The target was a bacterial DUF3253 domain-containing protein.

Target sequence: MHPSDPQIEAALLALIAQRGHRASACPSEVARALSPDDWPVLMPRVRQVAGQLAQSGMLDISQGGQSVSPSTLPHGPWKGPIRVRLPRAT

Starting minibinder: GGRAVRLLAELTRMTLAKARRSRDPDERELIFGIYEVLARKLREARRARDPRRKRRILETMALIIASQVGDDPAIRRVLDRARRALR

In silico complex, binder last:
């Protein structure tokens, strides 16, 4: 019943692919899809997997419209919500 | 008992207030979504006849608050009291 890290990764990548290069998404959409009744419980792991993906160049993370440096990922405490999107330069 | 329910009801209201005073639309939307889950779980906890089920619901609410809004000092103070009441 509990989503695995590979399932979270696959869902994050599917979400940003669906949104395309012109849009970003809130990672809570992944948590809501995987665990609808208790999605906030999953959010720390979703953010951690998103950070790992950003460090490997698989997605970009922004906060308040500003890109977040990969050097602060995945272990930095997130102050406030983030958004995820396809990387710009590939 | 009723102390944990009262404290988690207060925390639910504080989460809504936090959402309402947030100037960042992304933060406001996220915290409001968290509030919606907490409000639903509070209703479920109040309806629950089985004390073990009621306790599990309240513990899940405390976990959500700790992980998502527990860095807010006012929320942290009330959360600490709620967690002691759940022990």
């Amino acid at each position: 019943m509990h989503p695995s890290d590979p399932q979270i990764e696959a869902a994050l990548l599917a979400l940003i692919a669906q949104r395309g290069h012109r849009a970003s998404a809130c990672p809570s959409e992944v948590a809501r899809a995987l665990s609808p009744d208790d999605w906030p419980v999953l959010m720390p792991r979703v953010r951690q997997v998103a950070g790992q993906l950003a460090q490997s160049g698989m997605l970009d993370i922004s906060q308040g419209g500003q890109s977040v440096s990969p050097s602060t990922l995945p272990h930095g405490p997130w102050k406030g919500p983030i958004r995820v999107r396809l990387p710009r330069a590939t | 008992g009723g102390r944990a329910v009262r404290l988690l009801a207060e925390l639910t209201r504080m989460t809504l207030a936090k959402a309402r005073r947030s100037r960042d639309p992304d933060e406001r939307e996220l915290i409001f979504g968290i509030y919606e889950v907490l409000a639903r779980k509070l209703r479920e906890a109040r309806r629950a006849r089985d004390p073990r089920r009621k306790r599990r619901i309240l513990e899940t609410m405390a976990l959500i608050i700790a992980s998502q809004v527990g860095d807010d000092p006012a929320i942290r103070r009330v959360l600490d009291r709620a967690r002691r009441a759940l022990r």

All structures and outcomes described here were computed, with predicted complexes judged at their interface, and none were measured.

The first mutant combined V37M and R40N in the binder's second helix. Val37 had rested against the target's Trp39 and Pro40, and Arg40 had hydrogen-bonded to the backbone of the target's Asp37. The mutant ranked far worse than the starting design, which remained the template, the best design so far. It could not be placed reliably on the target. Methionine may have crowded the site, or asparagine may have fallen short of the backbone.

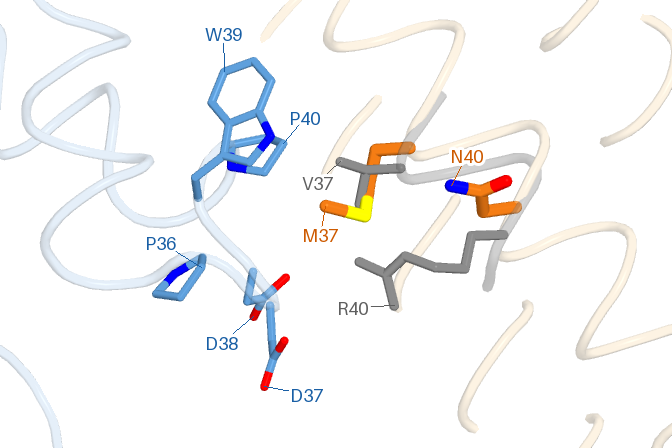
V37M and R40N beside target residues Pro36 to Pro40, with old side chains in gray, new ones in orange and the target in blue. Here and below, any dashes link polar atoms that lie close in one sampled model; the description keeps to bonds found in a majority of the models.

E10R reversed a charge in the first helix, where Glu10 had no consistent contact with the target. The ranking was essentially unchanged, and the template stayed. Arginine found no partner either, which probably explains the indifference.

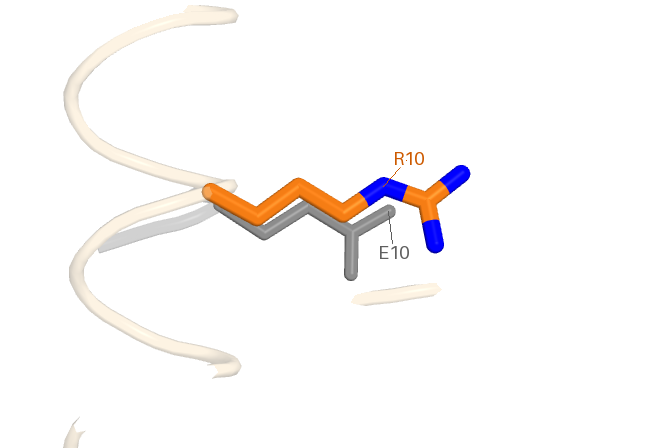
E10R, with no target residue near enough to show.

In the third helix, Q68S shortened a glutamine that hydrogen-bonded to the backbone of the target's Pro40 and lay against its Met43. This mutant ranked about level with the template and was not adopted. Serine only grazed the target's Trp78, suggesting that the glutamine's contacts had been worth little overall.

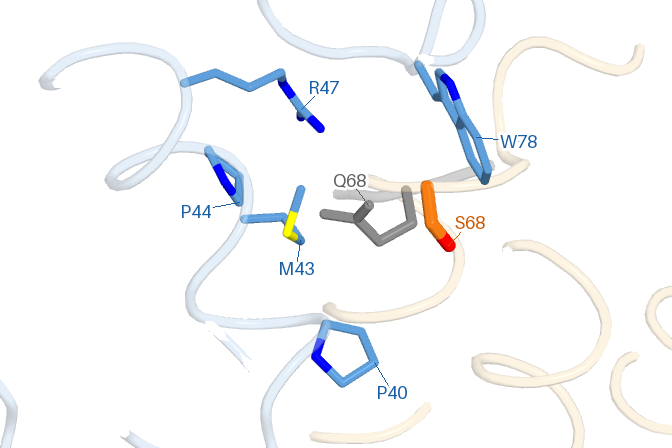
Q68S with the target's Pro40, Met43, Pro44, Arg47 and Trp78.

E27K swapped the charge of a second-helix glutamate that leaned on the target's Pro81. The mutant was predicted to bind much more weakly. Lysine still reached Pro81, although the binder's neighboring Asp26 lost touch with it. That small shift hardly explains the drop, but a positive charge may be unwelcome near a target face bearing several arginines.

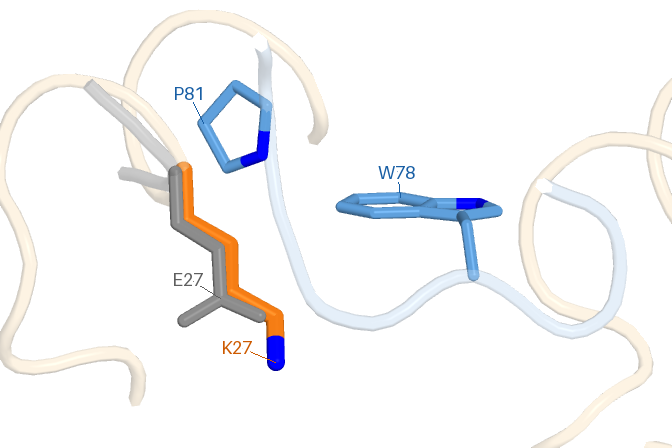
E27K with the target's Trp78 and Pro81.

R40Y and I64L came together, replacing the arginine bonded to the target's Asp37 backbone and an isoleucine that sat against the target's Pro40 and Val41. The result was a far poorer predicted binder, with no dependable binding position. Tyrosine cannot reproduce arginine's charged tip, and leucine branches differently from isoleucine, so either could have spoiled the fit.

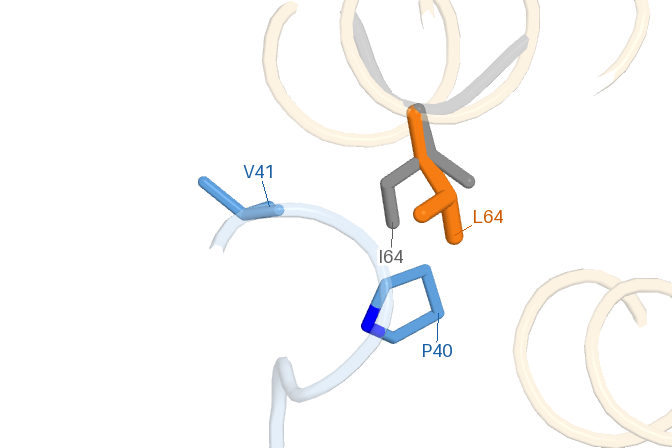
I64L, overlaid on the template's pose, with the target's Pro40 and Val41.

Another pair was D26E and L30Q, both in the second helix. Asp26 formed a salt bridge with the target's Arg83 and touched its Pro81, while Leu30 lay against the target's Trp39 and Pro81. Together the replacements were expected to hurt badly, and no trustworthy complex emerged. A polar amide may be a poor partner for those rings, and the longer acid may have misaligned the salt bridge, but the two effects could not be separated.

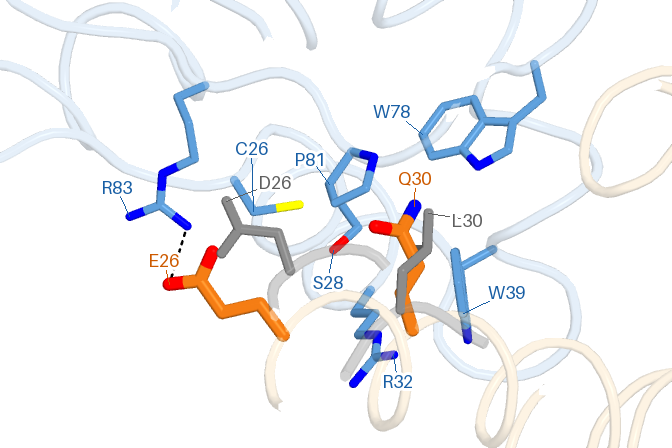
D26E and L30Q amid target residues including Trp39, Pro81 and Arg83.

I64F put an aromatic ring in place of the isoleucine resting on the target's Pro40 and Val41. It ranked worse. The binder adopted a different pose, with Phe64 against the target's Leu13, Ala14 and Ala17. The ring was plausibly too bulky for the original spot.

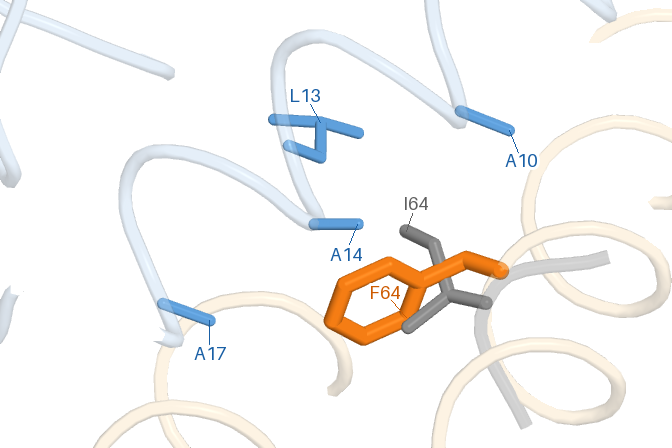
I64F, with the template superimposed, beside the target's Ala10, Leu13, Ala14 and Ala17.

Q68R revisited the glutamine next to the target's Pro40 and Met43. Predicted binding was much weaker, and the binder's placement became uncertain. Since serine had been tolerated, losing glutamine was an unlikely cause. More likely, the long, positive side chain clashed with or was repelled by the target's nearby Arg47.

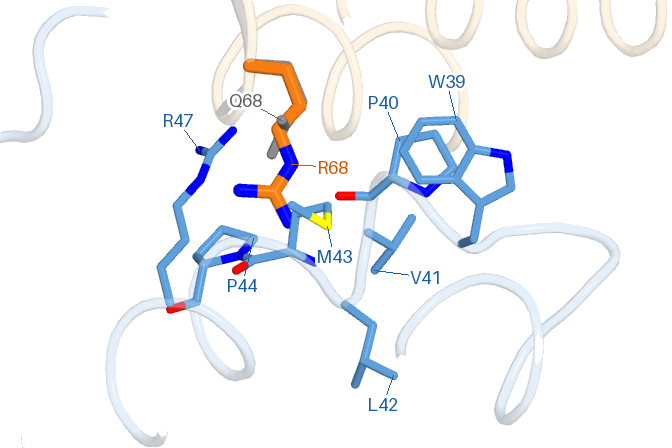
Q68R, overlaid on the template's pose, with target residues Trp39 to Pro44 and Arg47.

P25R and E44R changed two second-helix residues, neither in regular contact with the target. The mutant was a better predicted binder and became the template. Neither arginine made a lasting contact, so the interface did not explain the gain. An effect on the helix itself or on longer-range electrostatics was possible, and neither replacement could be credited alone.

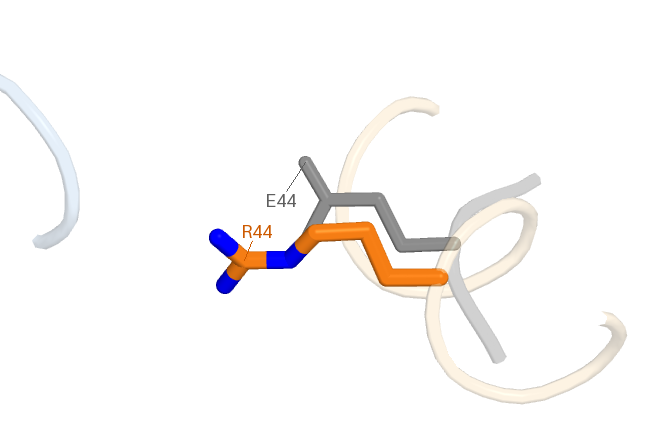
E44R, with no target residue within drawing range.

On this template, D24W altered a loop aspartate that brushed the target's Pro81, and D26N neutralized the partner of the target's Arg83. The pair ranked far worse. Tryptophan found no stable contact, Asn26 only skimmed Arg83, and the binder's Gln68 lost its hydrogen bond to the target's Pro40. Losing the salt bridge probably contributed, though the tryptophan may have done harm too.

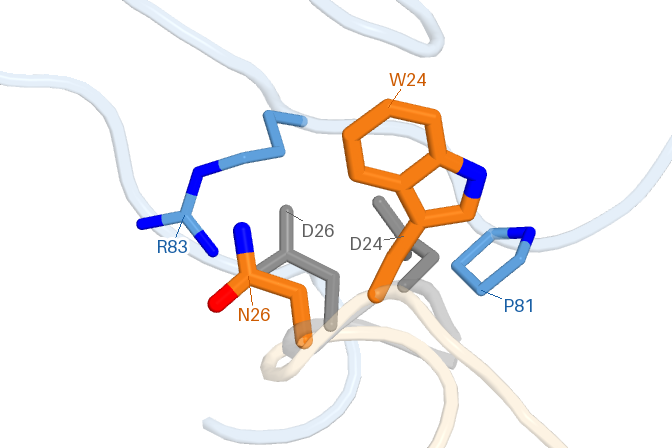
D24W and D26N with the target's Pro81 and Arg83.

V37F and I64K replaced two hydrophobic residues flanking the target's Pro40, with Val37 also touching its Trp39 and Ile64 its Val41. This mutant was predicted to bind far more weakly and had no reliable pose. Extra bulk at one position and a charge at the other could each have disrupted this nonpolar patch.

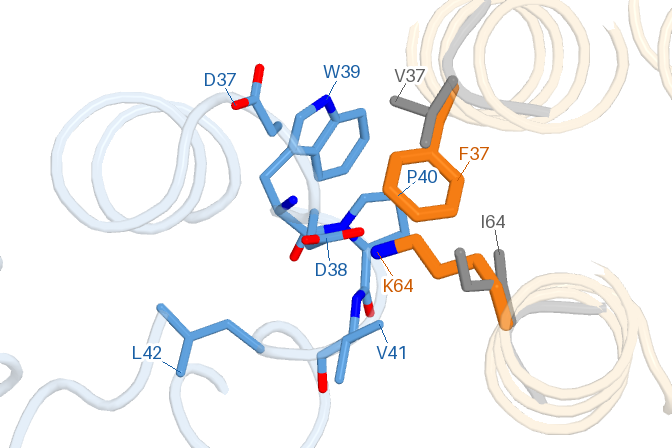
V37F and I64K, overlaid on the template's pose, with target residues Asp37 to Leu42.

L30E introduced an acid where the template's leucine lay against the target's Trp39. It was a poorer predicted binder. Glu30 formed a salt bridge with the target's Arg47, but that apparently did not repay the loss of hydrophobic contact with the tryptophan.

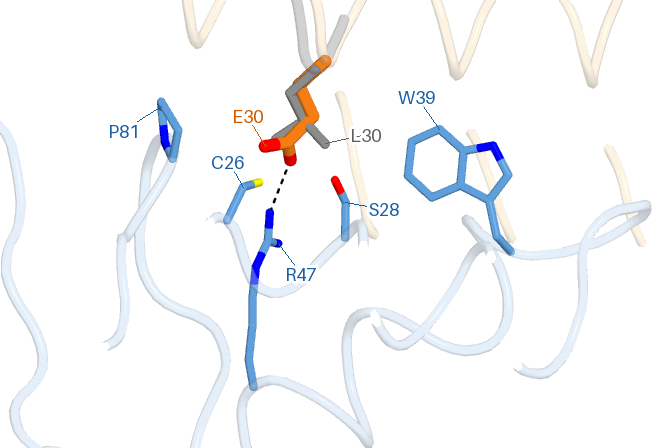
L30E with the target's Cys26, Ser28, Trp39, Arg47 and Pro81.

One position earlier, E29K reversed the charge of a glutamate that just reached the target's Arg32. The replacement was expected to hurt. Lysine made the same glancing contact, so the likely cause was electrostatic, with attraction to the arginine turned into repulsion.

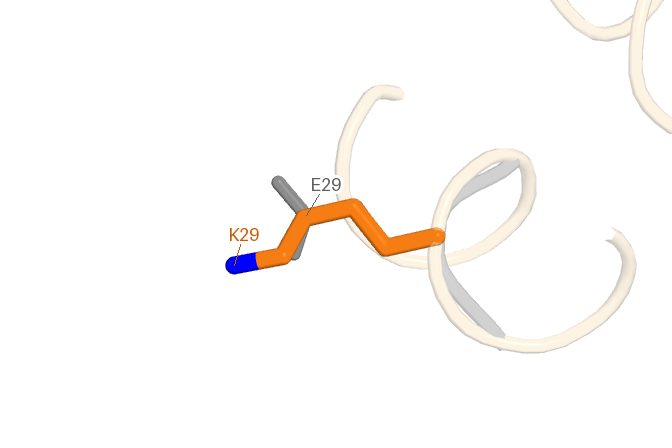
E29K, shown without target residues because none lay close enough.

L30A trimmed the leucine on the target's Trp39 to a methyl group. This ranked far worse than the template. Alanine scarcely reached Trp39, and the binder's Asp26 came away from the target's Pro81. Along with the glutamine and glutamate mutants, this suggested that position 30 needed a sizable nonpolar side chain.

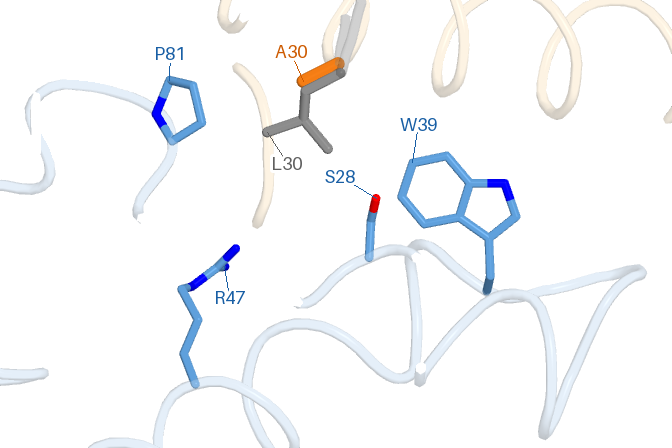
L30A with the target's Ser28, Trp39, Arg47 and Pro81.

D26N then appeared alone, changing the aspartate that met the target's Pro81 and Arg83. The mutant was predicted to bind more weakly. Asparagine kept only faint contact with both and formed no salt bridge. Because the two side chains are nearly the same size, the charge was probably what mattered. The larger drop with D24W present hinted that the loop replacement had carried its own cost.

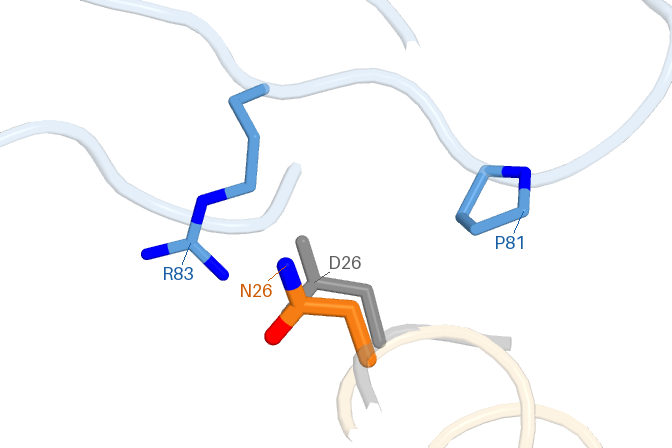
D26N with the target's Pro81 and Arg83.

Q68E placed an acid where the template's glutamine hydrogen-bonded to the target's Pro40 backbone. It ranked better and became the new template. Glu68 gave up that bond but lay against the target's Met43 and formed a salt bridge with its Arg47, while the binder's Asp26 slipped off Pro81. Charge pairing with Arg47 would account for the series at this position: neutral serine made no difference, arginine ranked far worse and glutamate ranked better.

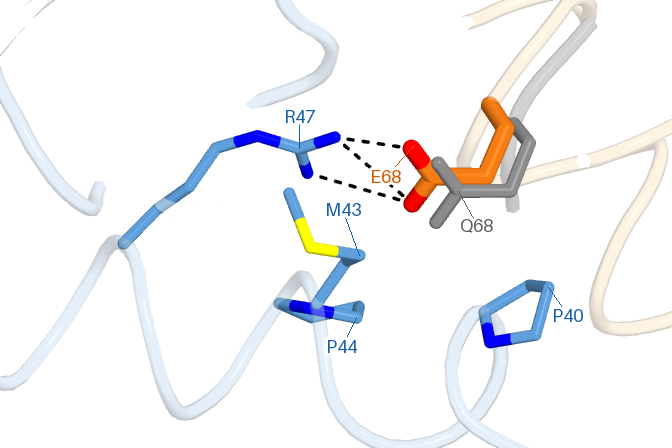
Q68E with the target's Pro40, Met43, Pro44 and Arg47.

I31L and D71P were added to that template. Ile31, in the second helix, had no persistent target contact, and the loop residue Asp71 lightly touched the target's Trp78 and Lys79. The pair was expected to help and was kept. Neither new residue held a contact, but the binder's Asp26 regained the target's Pro81 and Leu30 now also met the target's Cys26. Subtle repacking or a stiffer loop may have seated the binder better, though neither replacement was tried alone.

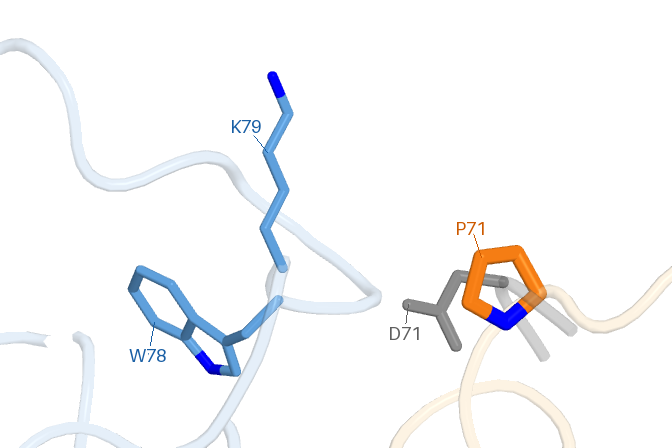
D71P with the target's Trp78 and Lys79.

That mutant was the best design overall, carrying P25R, I31L, E44R, Q68E and D71P. It ranked far better than the starting design, and its interface was predicted with confidence.

Final minibinder: GGRAVRLLAELTRMTLAKARRSRDRDERELLFGIYEVLARKLRRARRARDPRRKRRILETMALIIASEVGPDPAIRRVLDRARRALR

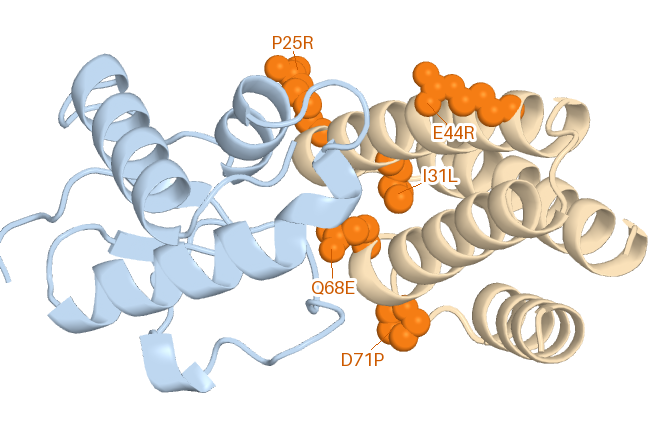
The final complex, with the target in pale blue, the binder in pale orange and side chains that differ from the start as orange spheres.

For this target, the predictions favored a binder that covered Trp39, Pro40 and Val41 with medium-sized aliphatic side chains: Leu30, Ile34, Val37 and Ile64. The evidence was clearest for Leu30, where both a smaller and a charged residue ranked worse, and for Ile64, where an aromatic ring did. Val37 was changed only in pairs, and Ile34 was never varied.

Around that core, the predictions favored acids facing the target's arginines, with Asp26 paired to Arg83, Glu68 paired to Arg47 and Glu29 near Arg32, as well as Glu27 against Pro81. At the target's acidic loop, the binder kept Arg40 on the Asp37 backbone and Lys41 paired with Asp38, although neither was tested alone. The changes they disfavored were positive charge at binder positions 27, 29 and 68, neutralizing Asp26, and trading a central hydrophobic contact for a salt bridge.